The binder, a nanobody, covers a surface of Arabidopsis thaliana glycosyltransferase family protein 64 C3 where arginine-rich helices meet loops carrying a run of aspartates. Every structure and binding effect here is inferred by computation, not observed.

Target: DPDPCDATNQREFQKLRSDQITVLINGYSEYRIPLLQTIVASYSSSSIVSSILVLWGNPSTPDQLLDQLYQNLTQYSPGSASISLIQQSSSSLNARFLPRSSVDTRAVLICDDDVEIDQRSLEFAFSVWKSNPDRLVGTFVRSHGFDLQGKEWIYTVHPDKYSIVLTKFMMMKQDYLFEYSCKGGVEMEEMRMIVDQMRNCEDILMNFVAADRLRAGPIMVGAERVRDWGDARNEEVEERVRDVGLSSRRVEHRKRRGNCIREFHRVMGKMPLMYSYGKVVNSVGEQGLCRKAGKLVFCDRD

Starting binder: QVQLQESGGGLVQPGGSLRLSCAASGFTFSDYWMSWVRQAPGEGREWVSDISGSGGYTYYADSVKGRFTIARDNVKNTLYLLMDSLKSDDTAVYYCARELYYDTSGEGYFDYWGQGTQVTVSS

The two are predicted to dock like this:
């Protein structure tokens, strides 16, 4: 798309598909290509997935490797979803949120190349999103908080609330791509520049955009099976891809992401992030209901 | 191809100073956060410091804050670590590393490493 912000290229919401999603998945590391191929194959087999766009962000990757990757993606993905490999024209993390004319669904799934959830959980997440189309829906969450000692906003984890969905699995209305990339004037331009300077925090900025627009927090959904870096297949990842023994680095990442929150707050002049409480799970097993012979019945009945 | 080559290590007395350098080639240096990571004998790797592509943001591990200064020269494509008030605990091989920008987990990923330079602080 020569101008992703040309509004004439935006499709009317009513003409977008309501029964399927488009998956946008980032790739960068050659070492993660086997995982990327597995994730694409899995999601491509789901009837709710119309298309998968693999956004390749490493400018140093040889064309021959990209050709092989594309062949593997299409050869090993048995479903009916169309698969595209897009070499991004920019190394900016903001580019993952560019509007694209090939997106013909009301919902998009933003995901990374190191996490997979199972198909039933993917379909459940879509059902939750369809009931809440203006909200960000995801399986991985974090929080903002206010540190009283430092008198500053921080990036953290709370045991009982959250305000930020991570791009590991983030389902959203497709027009948030346009909102993020093309609207908001000078304020959004400055915040996107902060993302570029930090080489981080595009997910946090999308959460700011959504929260500001909706005045509501995101929705966390449970997944039945999750594959990520702790999976046995990831045990053979080379040391330089996985940080061994770098616990102080986690503190730096929290500080850097906290700095993003403070900078976004400064630029916007307000804190739009809102807390959500609770996780939506695919279960009707409730207190007082038991499964007997495959049916849900009251537990106290004879 | 991405290359990182450290230099400037050596033997120094406690309280002394050293400046480490890391020459970078094969990529647009100013686009990337760069880190110093060290490894003492028999220990795991310990992240020391990082710096943004422009040089505008720096972070330090608590163990070195106030004593070490990270810097970069984007014209010469060189990363520096200025080490003052050195202690025996600072004895390690020091590596220069390039940050992988797809890390949302907080684990910190480095996609390219130098060969390392030895710093020895002994009385």
């Amino acid at each position: 798309d020569p101008d992703p912000c040309d509004a004439t290229n935006q499709r009317e919401f009513q003409k977008l598909r309501s029964d399927q999603i488009t998956v946008l998945i980032n790739g960068y590391s050659e070492y993660r290509i086997p995982l990327l191929q597995t994730i694409v194959a899995s999601y491509s087999s789901s009837s709710i997935v119309s298309s998968i766009l693999v956004l390749w962000g490493n400018p140093s990757t040889p064309d021959q490797l990209l050709d092989q990757l594309y062949q593997n993606l299409t050869q090993y993905s048995p479903g009916s979803a169309s698969i595209s490999l897009i070499q991004q024209s920019s190394s900016s993390l903001n580019a993952r949120f560019l509007p694209r004319s090939s997106v013909d669904t009301r919902a998009v799934l933003i995901c990374d190349d190191d996490v997979e959830i199972d198909q039933r959980s993917l379909e459940f997440a879509f059902s939750v999103w369809k009931s809440n189309p203006d909200r960000l829906v995801g399986t991985f969450v974090r929080s903002h908080g206010f540190d009283l000692q430092g008198k500053e906003w921080i990036y953290t984890v709370h045991p009982d609330k959250y305000s930020i969905v991570l791009t590991k699995f983030m389902m959203m209305k497709q027009d948030y791509l346009f909102e993020y990339s093309c609207k908001g004037g000078v304020e959004m331009e400055e915040m996107r520049m902060i993302v570029d300077q930090m080489r981080n925090c595009e997910d946090i900025l999308m959460n700011f955009v959504a929260a500001d627009r909706l005045r509501a927090g995101p929705i966390m959904v449970g997944a039945e099976r999750v594959r990520d870096w702790g999976d046995a297949r990831n045990e053979e990842v080379e040391e330089r891809v996985r940080d061994v023994g770098l616990s102080s680095r986690r503190v730096e990442h929290r500080k850097r992401r906290g700095n993003c929150i403070r900078e976004f707050h400064r630029v916007m002049g307000k804190m739009p992030l809102m807390y959500s409480y609770g996780k939506v799970v695919n279960s009707v097993g409730e207190q007082g209901l038991c499964r007997k012979a495959g049916k849900l019945v009251f537990c106290d009945r004879d | 191809q991405v290359q990182l080559q450290e230099s400037g290590g050596g033997l120094v007395q406690p309280g002394g100073s050293l400046r480490l350098s890391c020459a970078a080639s094969g990529f647009t240096f100013s686009d990337y956060w760069m880190s110093w990571v060290r490894q003492a004998p028999g220990e795991g790797r310990e992240w020391v410091s990082d710096i943004s592509g422009s040089g505008g943001y720096t972070y330090y591990a608590d163990s070195v804050k106030g004593r070490f200064t990270i810097a970069r020269d984007n014209v010469k494509n060189t990363l520096y670590l200025l080490m003052d008030s050195l202690k025996s605990d600072d004895t390690a091989v020091y590596y220069c590393a390039r940050e992988l920008y797809y890390d949302t987990s907080g684990e910190g990923y480095f996609d390219y490493w130098g060969q390392g330079t030895q710093v020895t602080v002994s009385s």

Numbering is sequential along each chain, not by an antibody scheme. Each mutant derives from the parent, the best binder so far.

T104S and S105G shrink two CDR3 residues: T104 grazes target D112, L166, T167 and K168, and S105 grazes K168. Swapped into the parent, they do not appreciably alter predicted binding. S104 hydrogen-bonds to target D112 while G105 makes only glancing contacts, apparently an even trade. The parent stays.

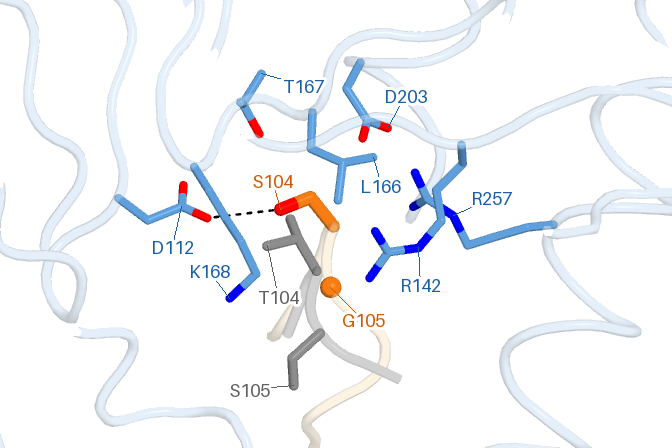
T104S and S105G near target D112 and K168, with old side chains gray, new ones orange and target residues blue. Dashes in these pictures mark polar contacts in a single prediction; the text follows the consensus of the predictions, so the two can differ.

T104E puts an acid in place of that loosely held threonine. Relative to the parent, predicted binding probably deteriorates. E104 hydrogen-bonds to target T167 and H253 but sits near D112, E202 and D203, whose repulsion may outweigh those bonds. The edit is dropped.

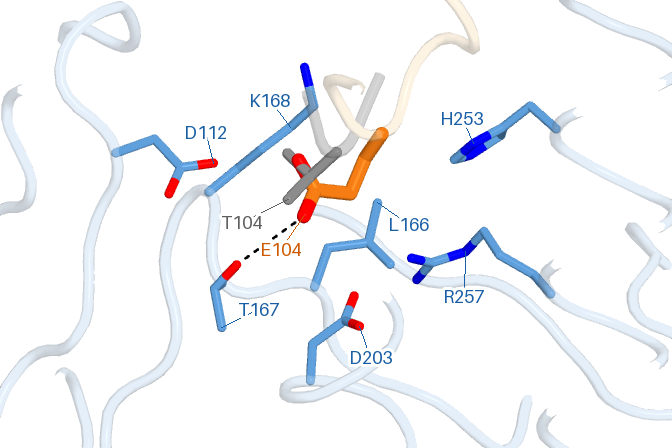
T104E with target D112, T167, D203 and H253.

T104S returns with Y112S, at a CDR3 tyrosine lacking steady target contact. Calculations indicate that the pair slightly disfavors complex formation. S104 rests against target L166, and binder W47 loses its backbone hydrogen bond to target S248. Other contacts form, leaving the cause unclear. Neither edit is kept.

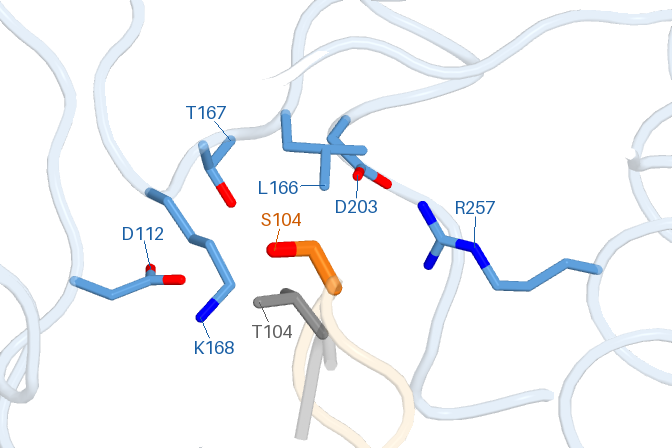
T104S with target D112, L166 and T167.

D103S, again with T104S, removes a CDR3 acid that only brushes target H253. Together they slightly boost predicted binding, and this mutant becomes the parent. S103 still skims target H253, while S104 hydrogen-bonds to T167. Less negative charge near the target's aspartates may help.

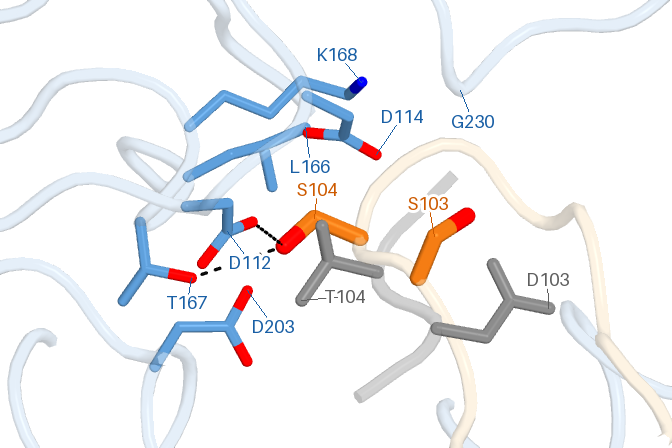
D103S and T104S with target D112, D114 and T167.

S103D and G106D place acids where S103 skims target H253 and the G106 backbone hydrogen-bonds to it. Modelled binding deteriorates, so the parent stands. D106 forms a salt bridge with target R142, but D103 lies near E202 and D203, plausibly a greater cost.

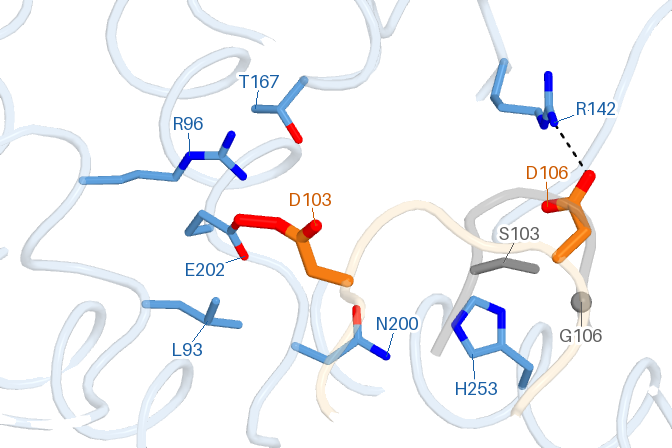
S103D and G106D near target R142, E202 and H253, with the old binder laid onto the new pose.

S105D and G106K replace a serine resting on target K168 and the glycine bonded to H253. Calculations find the pair about neutral toward complex formation. D105 makes salt bridges to target R142, K168 and R257, and K106 to D112 and D114. These contacts do not explain the lack of gain, and the parent stays.

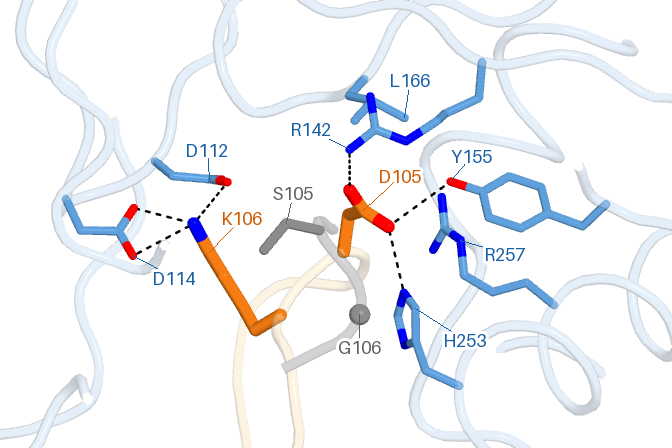
S105D and G106K near target D112, D114, R142 and R257, with the old binder overlaid on the new pose.

S103D and S104R change the serines that graze target H253 and hydrogen-bond to T167, respectively. Placed in the parent, they leave predicted binding much the same and are not kept. R104 pairs with target E202 but nears R96, while D103 nears D114, so attraction and repulsion may cancel.

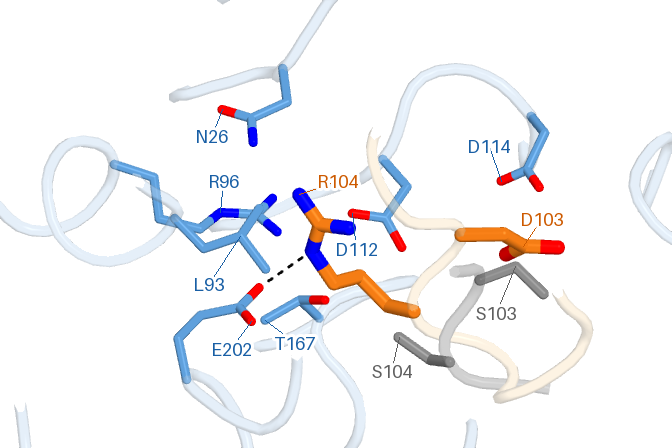
S103D and S104R with target R96, D114 and E202.

Y59F takes the hydroxyl from a CDR2 tyrosine that lies against target E252, K255 and R256 and hydrogen-bonds to N259. With it, G106K replaces the glycine bonded to target H253. Predicted binding improves, making this mutant the parent. In a shifted pose, F59 lies against target K255, R256 and N259. K106, though near target R96, forms salt bridges with D112 and E202 and a hydrogen bond with T167. Lysine plausibly suits this acidic pocket, but neither edit is tested alone.

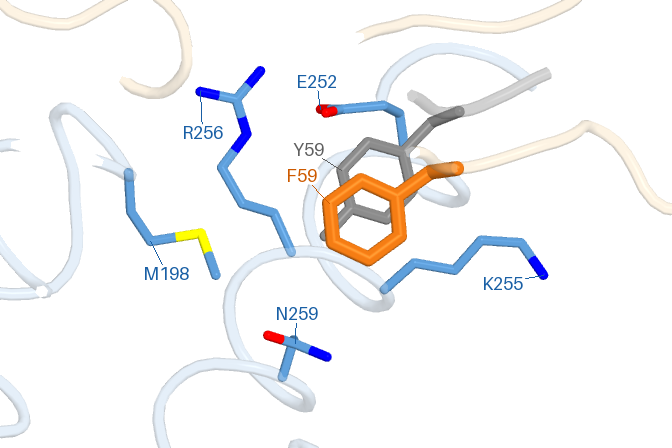
Y59F with target K255, R256 and N259.

F59Y, S103D and K106S alter that phenylalanine, a serine now grazing target R199, and the salt-bridged lysine. Calculations indicate that they disfavor complex formation, and the parent stands. The pose shifts and Y59 regains its bond to target N259, but S106 offers only a backbone hydrogen bond to H253. D103 pairs with target R32 beside D112, D113 and D114. Losing a base and adding an acid here likely hurts.

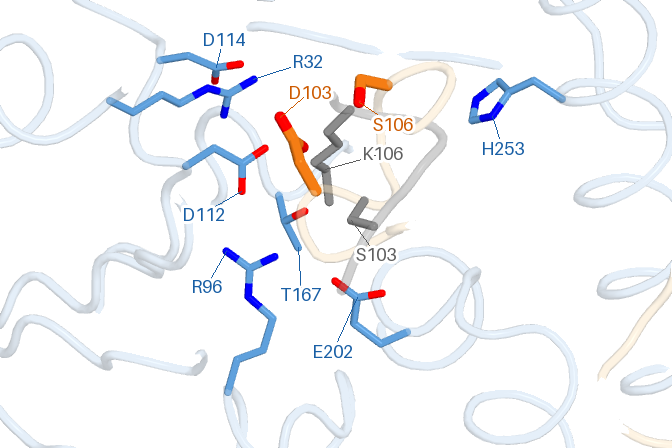
K106S and S103D with target R32, D112, D114 and H253.

F59Y and S103D next come with K106G, removing the side chain that reaches target D112 and E202. The combination greatly impairs predicted binding and is dropped. The pose shifts, D103 again sits by target R32 and D114, and G106 merely brushes R249, R250 and H253. Only position 106 differs from the previous mutant, so glycine's flexibility or the missing backbone bond may explain the larger loss.

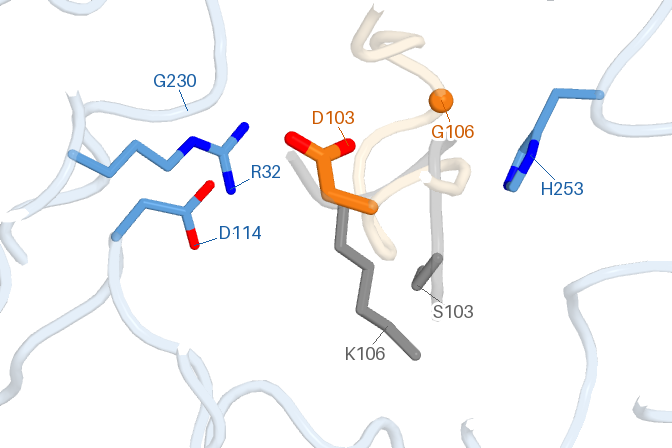
K106G and S103D near target R32, D114 and H253, with the old binder laid onto the new pose.

F59Y, S103E and K106G put a longer acid in place of the serine beside target R199. Against the parent, modelled binding deteriorates sharply, and nothing is kept. In a shifted pose, E103 pairs with target R32 but approaches D113 and D114. Extra reach apparently does not relieve the charge mismatch.

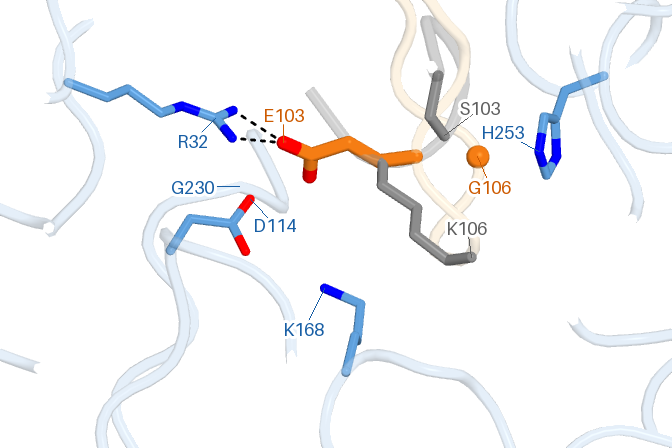
K106G and S103E near target R32, D114 and H253, with the old binder overlaid on the new pose.

Y101F, Y102E and S104G rework CDR3. Both tyrosines lean on target Y28, Y101 also hydrogen-bonds to S91 and R199, and S104 now has no steady partner. Calculations indicate that the edits slightly favor complex formation, so they enter the parent. The pose shifts, and F101 lies against target R199 and R256. E102 keeps target Y28 and pairs with R32, though near D113. The G104 backbone hydrogen-bonds to target E202 and R257. A better-seated loop may account for the gain, with no single edit credited.

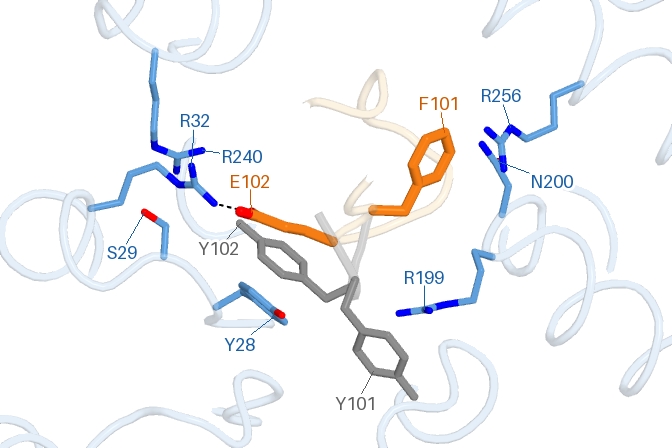
Y101F and Y102E with target Y28, R32, R199 and R256.

E102S removes the acid that touches target Y28 and pairs with R32. Swapped in, it does not noticeably alter predicted binding, and the parent stays. S102 still contacts target Y28. The salt bridge seems dispensable, perhaps because repulsion from target D113 offsets it.

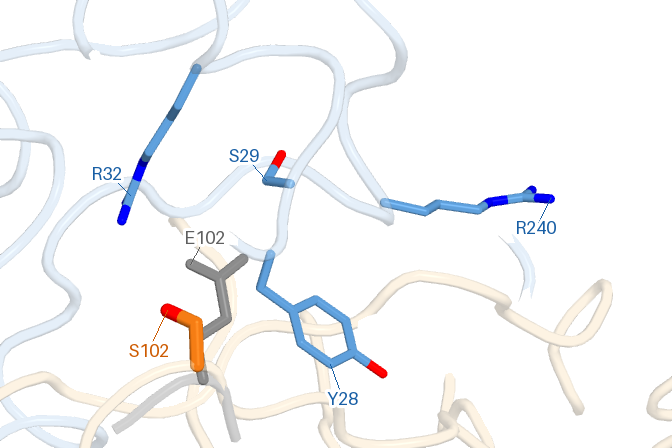
E102S with target Y28 and R32.

S103K, G104Y and E107D replace a serine grazing the acidic pocket, the glycine bonded to target E202 and R257, and a glutamate against R249, R250 and H253. Predicted binding persists about unchanged, and the edits are not kept. The pose shifts: K103 pairs with target E202 but nears R96 and R257, the Y104 backbone bonds to target R32, and D107 makes only faint contacts. Gains and losses may balance.

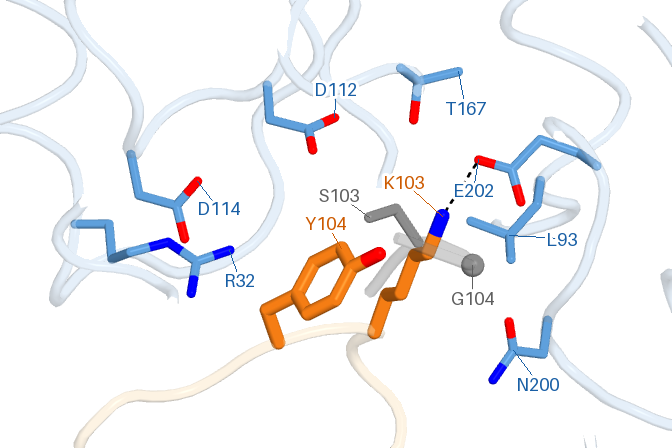
S103K and G104Y with target R32, L93 and E202.

The best design carries Y59F, Y101F, Y102E, D103S, T104G and G106K. It is predicted to bind far better than the start, with a confidently modelled interface.

Final binder: QVQLQESGGGLVQPGGSLRLSCAASGFTFSDYWMSWVRQAPGEGREWVSDISGSGGYTFYADSVKGRFTIARDNVKNTLYLLMDSLKSDDTAVYYCARELFESGSKEGYFDYWGQGTQVTVSS

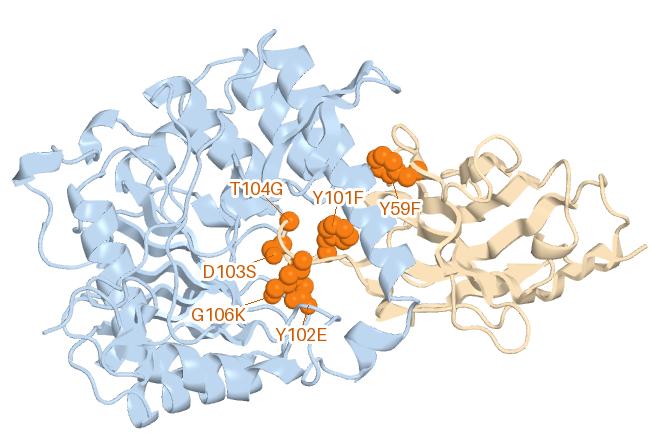
The final complex, with the target pale blue, the binder pale orange and side chains that differ from the start as orange spheres.

The predictions favor a binder with aromatic residues at 33, 57, 59 and 101 covering the surface around target M198, R199 and R256. Acids at binder 50, 99 and 62 pair with target R256 and K255, while binder L100 lies against target Y28, and binder F110 and W113 against target V244. At the acidic pocket around target D112 to D114 and E202, they favor small neutral residues at 103 and 104 and lysine at 106, whose gain comes together with phenylalanine at 59. Position 102 accepts glutamate or serine. The predictions argue against acids at 103 or 104, against combinations that remove K106, and against assuming that more salt bridges mean tighter binding.